Biochemist: A tyrosine on a strand, beside a helix, marks this site on the target, an Enterococcus type IV restriction endonuclease Mrr domain-containing protein.

The target sequence is MNELLTENEVVEIMMSYLNSQGYTIERYATTTQTGIDIEAFKNGNKICIEAKGATSSMKDSARYGKPFNDNQVKNHIGKAVVAALKVLNQECKDTISAIALPNNATHKKQINEIQTPLKQLGIKVFLVSKDNVLDYF

The starting nanobody is EVQLLESGGGEVQPGGSLRLSCAASGFTVEDSMMHWYRQAPGKQREWVSTIIRSGSTFYAESVKGRFTISRDNAKNTLYLQMSSLRAEDTAVYYCARNDDHKEKKLVWGQGTLVTVKP

Folding the sequences together gives this model.
């Protein structure tokens, strides 16, 4: 069975994906840092990515290794959307704002429920698994 | 002080194999996102492979199935096993580490030359 991805793992997998796409990573954050999780550049174009995991990244957390429930996932996606909107508001117009989520049923179901407005706003979504990144919308 | 020291480069015939090593000091390889890059003469440095902290591995399309990234945590060393080598693999190979501070840059080794001769 697939292992649950922590947020730090989603960040690292996304960074590897961006490298494979020709991006240069400018900065990234762990769970103990503030700000957007990944900033990267390709040919002068910036991408900013907010990442969420399926379980806690904090090894000393009581929730480490336990899947987030539906309400937690809803809250995490809400925070990711706010962060993505702030990128669109704060950055120049040609910056790509994106959200990276675990490729599992819970995250996919909830992001699908807001797909149309996210696409209209130009917010990209990636679905992340242990060995793959899907450019979802 | 963080250092990355590559070794294992050399001359090899097409179809041959080499194993590159990257001895690390000043940090723990197991706790780091580690990479191999290469730079052929007159070309830009290109990404080859990555191993992330969890142990998952990623490869550029041009090397998939021929190269294997790995690490030996007891020796604090990163490896790149190269097989089925081709002339286009001729390059200086660099070990690199992501710094996990806020303003991230790659930390580079000095490189080791791999030459695939006809």
């Amino acid at each position: 069975m697939n292992e649950l991805l922590t947020e730090n793992e989603v960040v690292e997998i996304m960074m590897s994906y961006l490298n494979s796409q020709g991006y240069t990573i400018e900065r990234y954050a762990t769970t103990t840092q503030t700000g957007i999780d990944i900033e990267a550049f390709k040919n002068g174009n910036k991408i900013c990515i907010e990442a969420k995991g399926a379980t806690s990244s904090m090894k000393d957390s009581a929730r480490y290794g336990k899947p987030f429930n539906d309400n937690q996932v809803k809250n995490h996606i809400g925070k990711a959307v706010v962060a993505a909107l702030k990128v669109l508001n704060q950055e120049c117009k040609d910056t790509i704002s994106a959200i990276a989520l675990p490729n599992n049923a819970t995250h996919k179901k909830q992001i699908n429920e807001i797909q149309t407005p996210l696409k209209q706003l130009g917010i990209k979504v990636f679905l992340v698994s242990k060995d793959n990144v899907l450019d979802y919308f | 002080e963080v250092q990355l020291l590559e070794s294992g480069g050399g001359e090899v015939q097409p179809g041959g194999s080499l194993r590159l090593s990257c001895a690390a000091s000043g940090f723990t390889v197991e706790d780091s996102m580690m990479h191999w890059y290469r730079q052929a003469p007159g070309k830009q440095r290109e990404w080859v492979s990555t191993i992330i902290r969890s142990g998952s591995t990623f490869y550029a399309e041009s090397v998939k199935g021929r190269f294997t990234i790995s690490r030996d945590n007891a020796k604090n060393t990163l490896y790149l096993q190269m097989s089925s080598l081709r002339a286009e693999d001729t390059a200086v190979y660099y070990c690199a580490r992501n710094d996990d501070h806020k303003e991230k840059k790659l930390v580079w080794g000095q490189g080791t030359l791999v030459t695939v001769k006809p």

Structural biologist: Every structure and binding effect here is computed, not measured. Numbering runs sequentially along each chain. The binder's CDR3 lies against that tyrosine, target Y28, while CDR2 faces the target helix bearing E12, I13 and S16. Each trial is compared with the parent, the best design so far.

Biochemist: What does M33Y+N98Y do to the binder?

Structural biologist: M33 rests on target E12 and M15, and N98 on target Y28. Predicted affinity is lower. No reliable pose emerges; one or both rings may be too bulky.

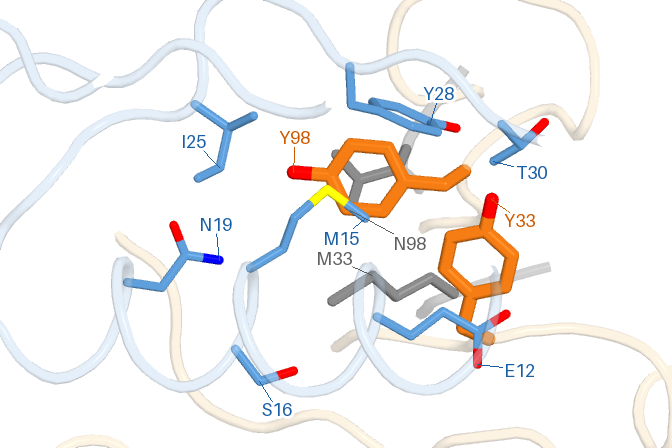
M33Y+N98Y near target E12, M15 and Y28, with old side chains gray, new ones orange and target residues blue. Dashes in these pictures mark polar contacts in a single prediction; the discussion ignores those that don't recur across predictions.

Biochemist: And S54I, in CDR2?

Structural biologist: S54 grazes target E9. Predicted affinity is much higher, and this becomes the parent. Isoleucine lies against target E9 and K130, probably covering their aliphatic stretches, while binder S56 gains a hydrogen bond to target D131.

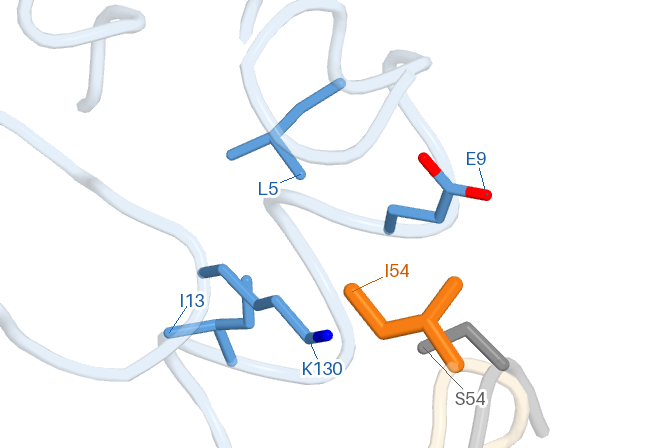
S54I beside target E9 and K130.

Biochemist: What about its neighbour, with R53I?

Structural biologist: R53 holds target E12 through packing, a backbone hydrogen bond and a salt bridge. The substitution lowers predicted affinity. Isoleucine keeps everything but the salt bridge, suggesting that the charge matters.

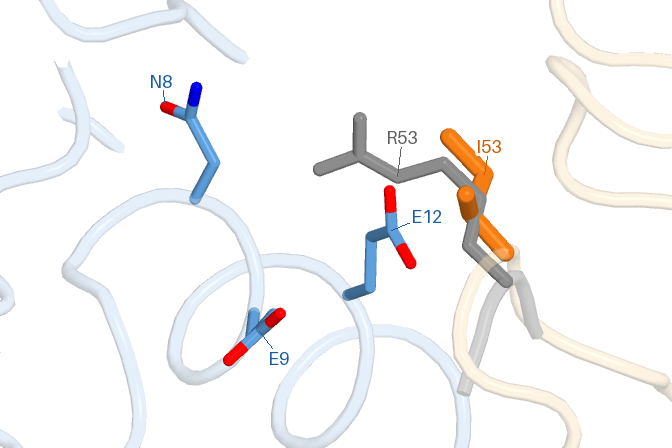
R53I beside target E9 and E12.

Biochemist: How does E103G fare in CDR3?

Structural biologist: E103 has no lasting contact with the target. Predicted affinity is about the same, so the parent stays. Glycine makes no stable contact either.

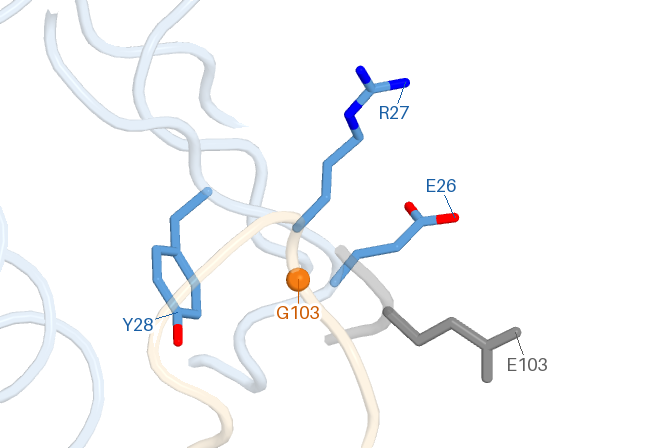
E103G near target E26, R27 and Y28, with the old binder overlaid on the new pose.

Biochemist: And K102T+E103G?

Structural biologist: Neither old residue touches the target consistently. The pair has higher predicted affinity and is carried forward. G103 forms a backbone-to-backbone hydrogen bond with target Y28, to which binder D100 also gains a hydrogen bond. Since glycine alone does little, T102 may help by reshaping the loop, despite making no steady contact itself.

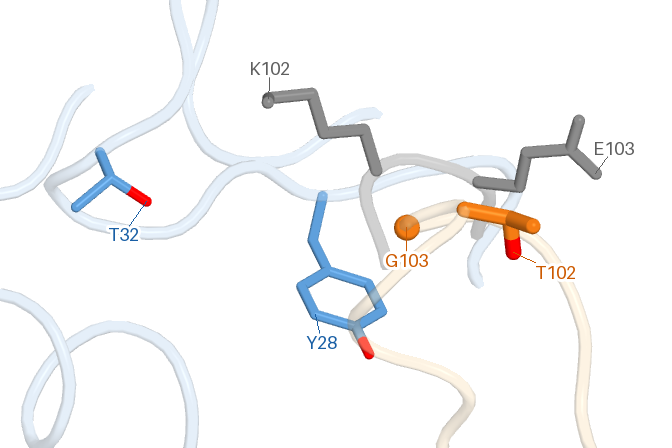
K102T+E103G near target Y28 and T32.

Biochemist: What happens with D99W?

Structural biologist: In this parent, D99 only brushes target Y28. Predicted affinity is far lower. Tryptophan finds no stable partner, binder D100 loses its hydrogen bond to target Y28, and binder S56 its packing against target K130. The large ring may distort the loop and shift the binder.

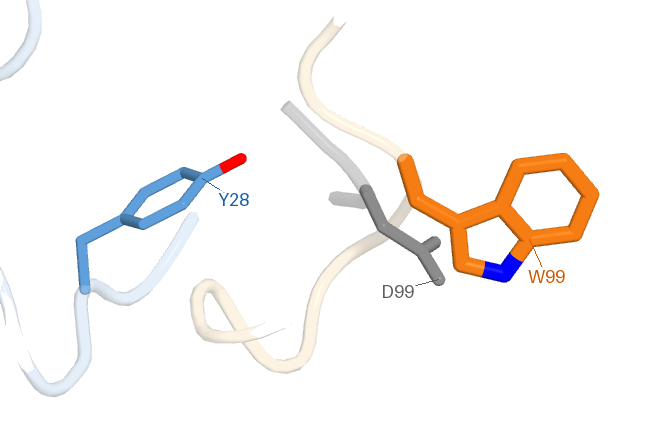
D99W near target Y28.

Biochemist: Back in CDR2, what about R53K?

Structural biologist: R53 pairs with target E12. Predicted affinity hardly moves, and arginine stays. Lysine preserves the same contacts, including the salt bridge that isoleucine lacks, so either positive side chain seems adequate.

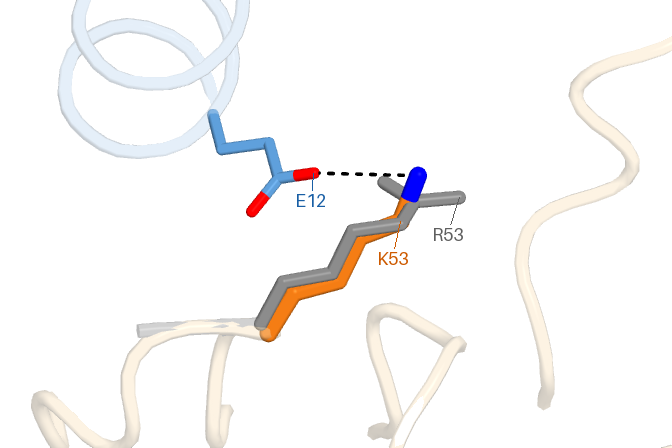
R53K beside target E12.

Biochemist: And T50Q+S56Q?

Structural biologist: T50 skims target S16 and N19. S56 lies against target K130, hydrogen bonding to its backbone and to target D131. This variant has much lower predicted affinity and no dependable pose. Glutamine may be too long, but either position could be responsible.

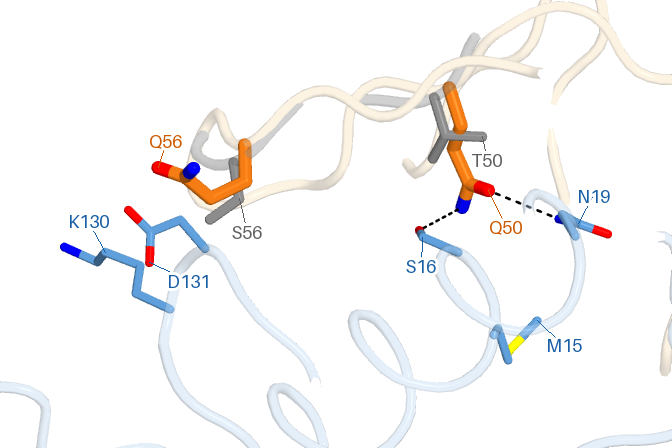
T50Q+S56Q near target S16, N19, K130 and D131.

Biochemist: What does D100P+G103E do?

Structural biologist: D100 packs against and hydrogen bonds to target Y28, whose backbone also bonds with binder G103. Predicted affinity comes out lower. Proline merely grazes target Y28 and T30, while glutamate meets target Q33. Lost hydrogen bonds or proline's rigid backbone could explain it.

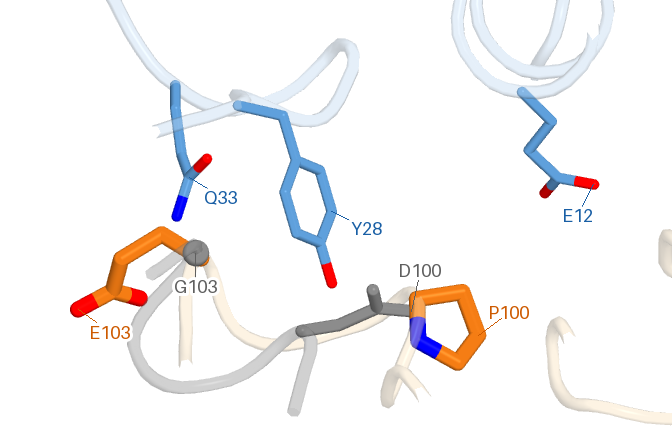
D100P+G103E near target Y28 and Q33.

Biochemist: How about T50N?

Structural biologist: T50 scarcely reaches target S16 and N19. Predicted affinity is higher, making this the parent. Asparagine hydrogen bonds to target S16, its amide apparently well placed for that hydroxyl. The gain comes even though binder D100 loses a hydrogen bond to target Y28.

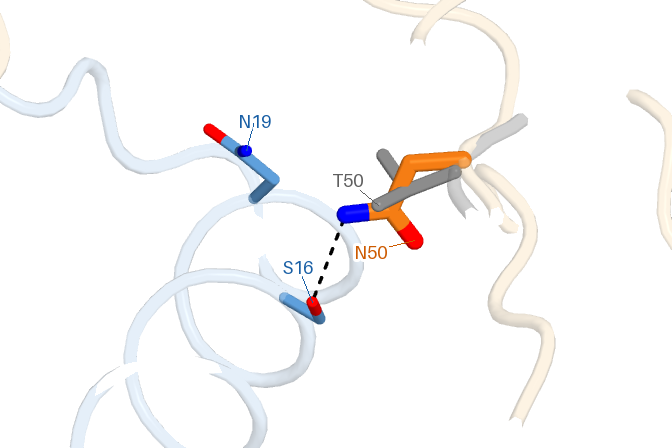
T50N beside target S16 and N19.

Biochemist: And M33F+K104N?

Structural biologist: M33 covers target E12 and M15, and K104 forms a salt bridge with target E26. Predicted affinity is essentially level, and neither substitution is kept. Phenylalanine retains methionine's contacts, while asparagine only brushes target E26 and Y28. Both may be tolerated, or their effects may cancel.

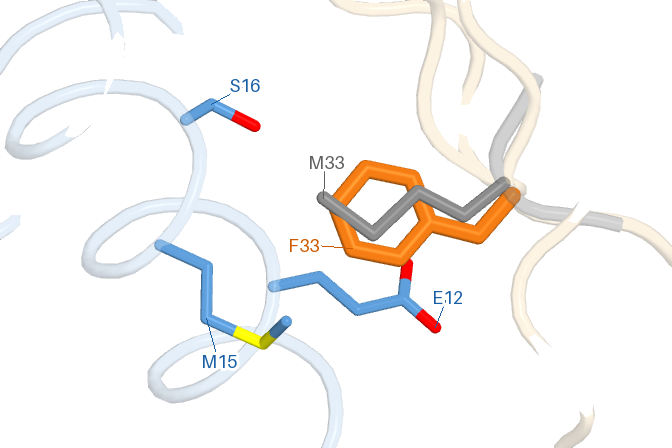
M33F beside target E12, M15 and S16.

Biochemist: What about K104Y?

Structural biologist: This also replaces the lysine paired with target E26. There is little change in predicted affinity, so lysine remains. Tyrosine spreads over target M15, I25, R27 and Y28, perhaps making up in packing for the lost salt bridge.

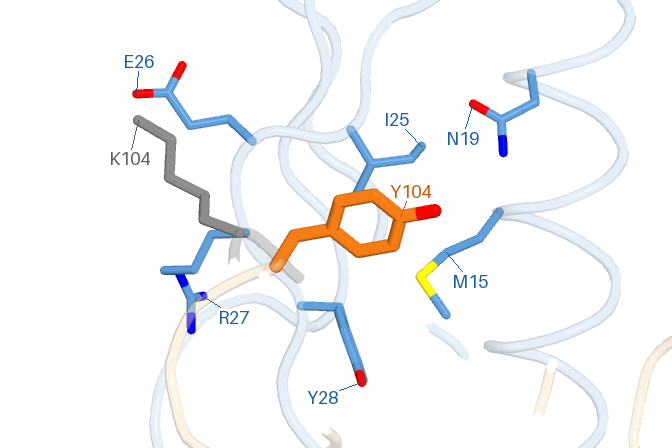
K104Y among target M15, I25, E26, R27 and Y28.

Biochemist: How does I52V+F58L fare?

Structural biologist: I52 sits on target E12 and I13, and F58 on target I13 and S16. Predicted affinity is much lower, with no trustworthy pose. Shrinking both side chains probably leaves target I13 poorly covered, though this trial cannot separate their effects.

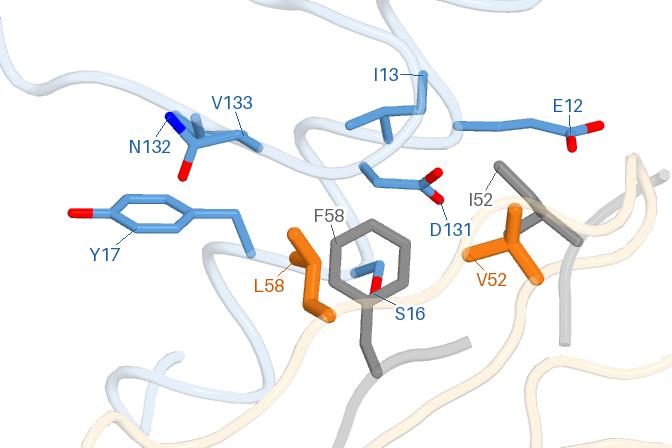
I52V+F58L near target E12, I13 and S16.

Biochemist: And the reversion G103E?

Structural biologist: G103 now lightly touches target R27 and Y28. Predicted affinity is about unchanged, and glycine stays. Glutamate hydrogen bonds to target Q33. Its tolerance here points to K102T for the earlier gain and D100P for the earlier loss, although the parent has since changed.

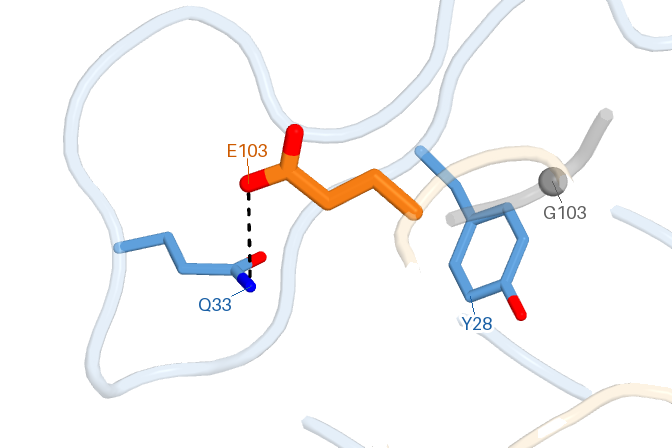
G103E near target Y28 and Q33, with the old binder overlaid on the new pose.

Biochemist: What does F58E+K104T do?

Structural biologist: F58 covers target I13 and S16, while K104 pairs with target E26. Together the substitutions lower predicted affinity. Glutamate lies against target S16 and S20, and threonine against target R27. Binder N50 and I54 gain packing on target S16 and I13 respectively, which apparently cannot offset losing the ring and salt bridge.

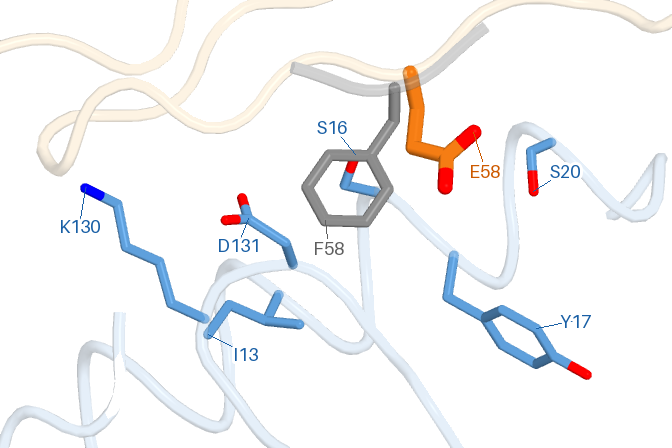
F58E beside target I13, S16 and S20.

Biochemist: And I52Y?

Structural biologist: I52 nestles against target E12 and I13. With tyrosine, predicted affinity is far lower. The pose is uncertain, but the ring plausibly lacks room against the helix.

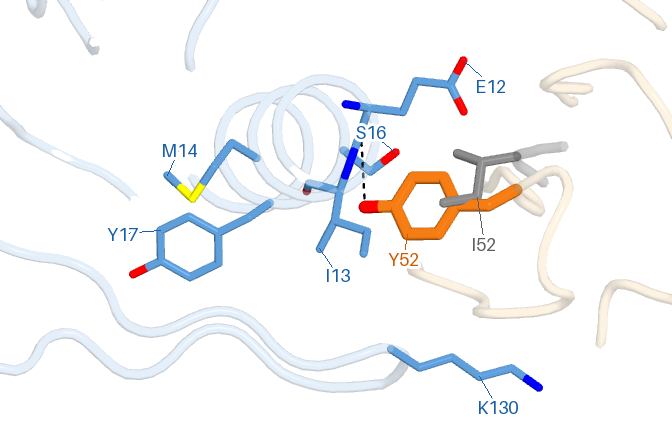
I52Y near target E12, I13 and S16.

Biochemist: What about N98E+K104N?

Structural biologist: N98 leans on target Y28, and K104 on target E26. Predicted affinity holds roughly steady, so the parent stands. Both new residues pack against and hydrogen bond to target Y28, and asparagine also meets target R27. These contacts may simply balance the lost salt bridge.

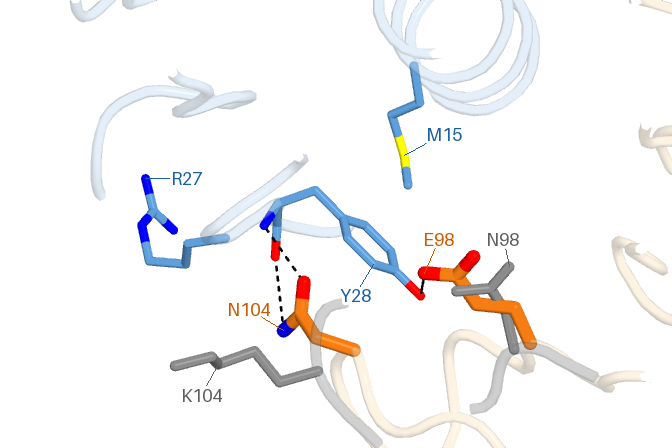
N98E+K104N near target R27 and Y28, with the old binder overlaid on the new pose.

Biochemist: And F58L alone?

Structural biologist: F58 spans target I13 and S16. Leucine gives much lower predicted affinity. It still touches target S16, as binder M33 now does, but loses target I13, suggesting that the ring's reach matters. The contacts do not explain why it fares worse than F58E+K104T.

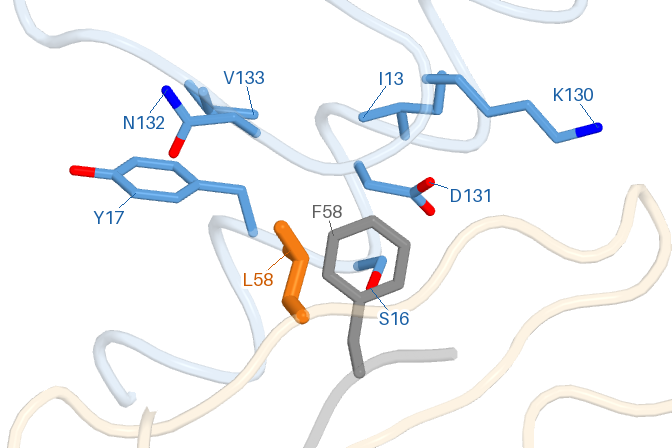
F58L beside target I13, S16 and Y17.

Biochemist: Which design is best overall?

Structural biologist: It is T50N+S54I+K102T+E103G, with a confidently modelled interface and far higher predicted affinity than the start.

Its sequence is EVQLLESGGGEVQPGGSLRLSCAASGFTVEDSMMHWYRQAPGKQREWVSNIIRIGSTFYAESVKGRFTISRDNAKNTLYLQMSSLRAEDTAVYYCARNDDHTGKKLVWGQGTLVTVKP

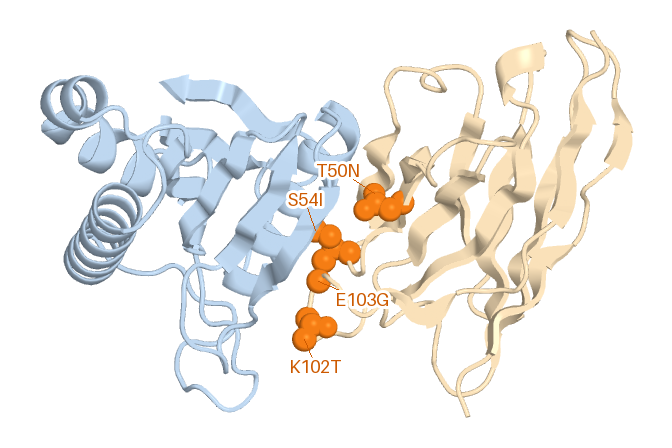
The final complex, with the target pale blue, the binder pale orange and substituted side chains as orange spheres.

Biochemist: So what does this target want from a binder?

Structural biologist: The predictions favor closely fitted hydrophobic groups along the helix: binder I52 and F58 over target I13, and binder I54 against target E9. Binder M33 adds packing on target E12 and M15, and the unvaried framework W47 on target N19 and S20. Around these, they favor a positive charge at binder position 53 facing target E12, and short polar side chains, with binder N50 bonding to target S16 and binder S56 to target K130 and D131.

In CDR3, near target Y28, they favor T102, probably indirectly, and tolerate variety at binder positions 103 and 104. They disfavor a bulky ring at binder position 52 or 99, loss of the ring at 58 or the charge at 53, and probably proline at 100. Tyrosines at binder positions 33 and 98, and glutamines at 50 and 56, are disfavored as pairs.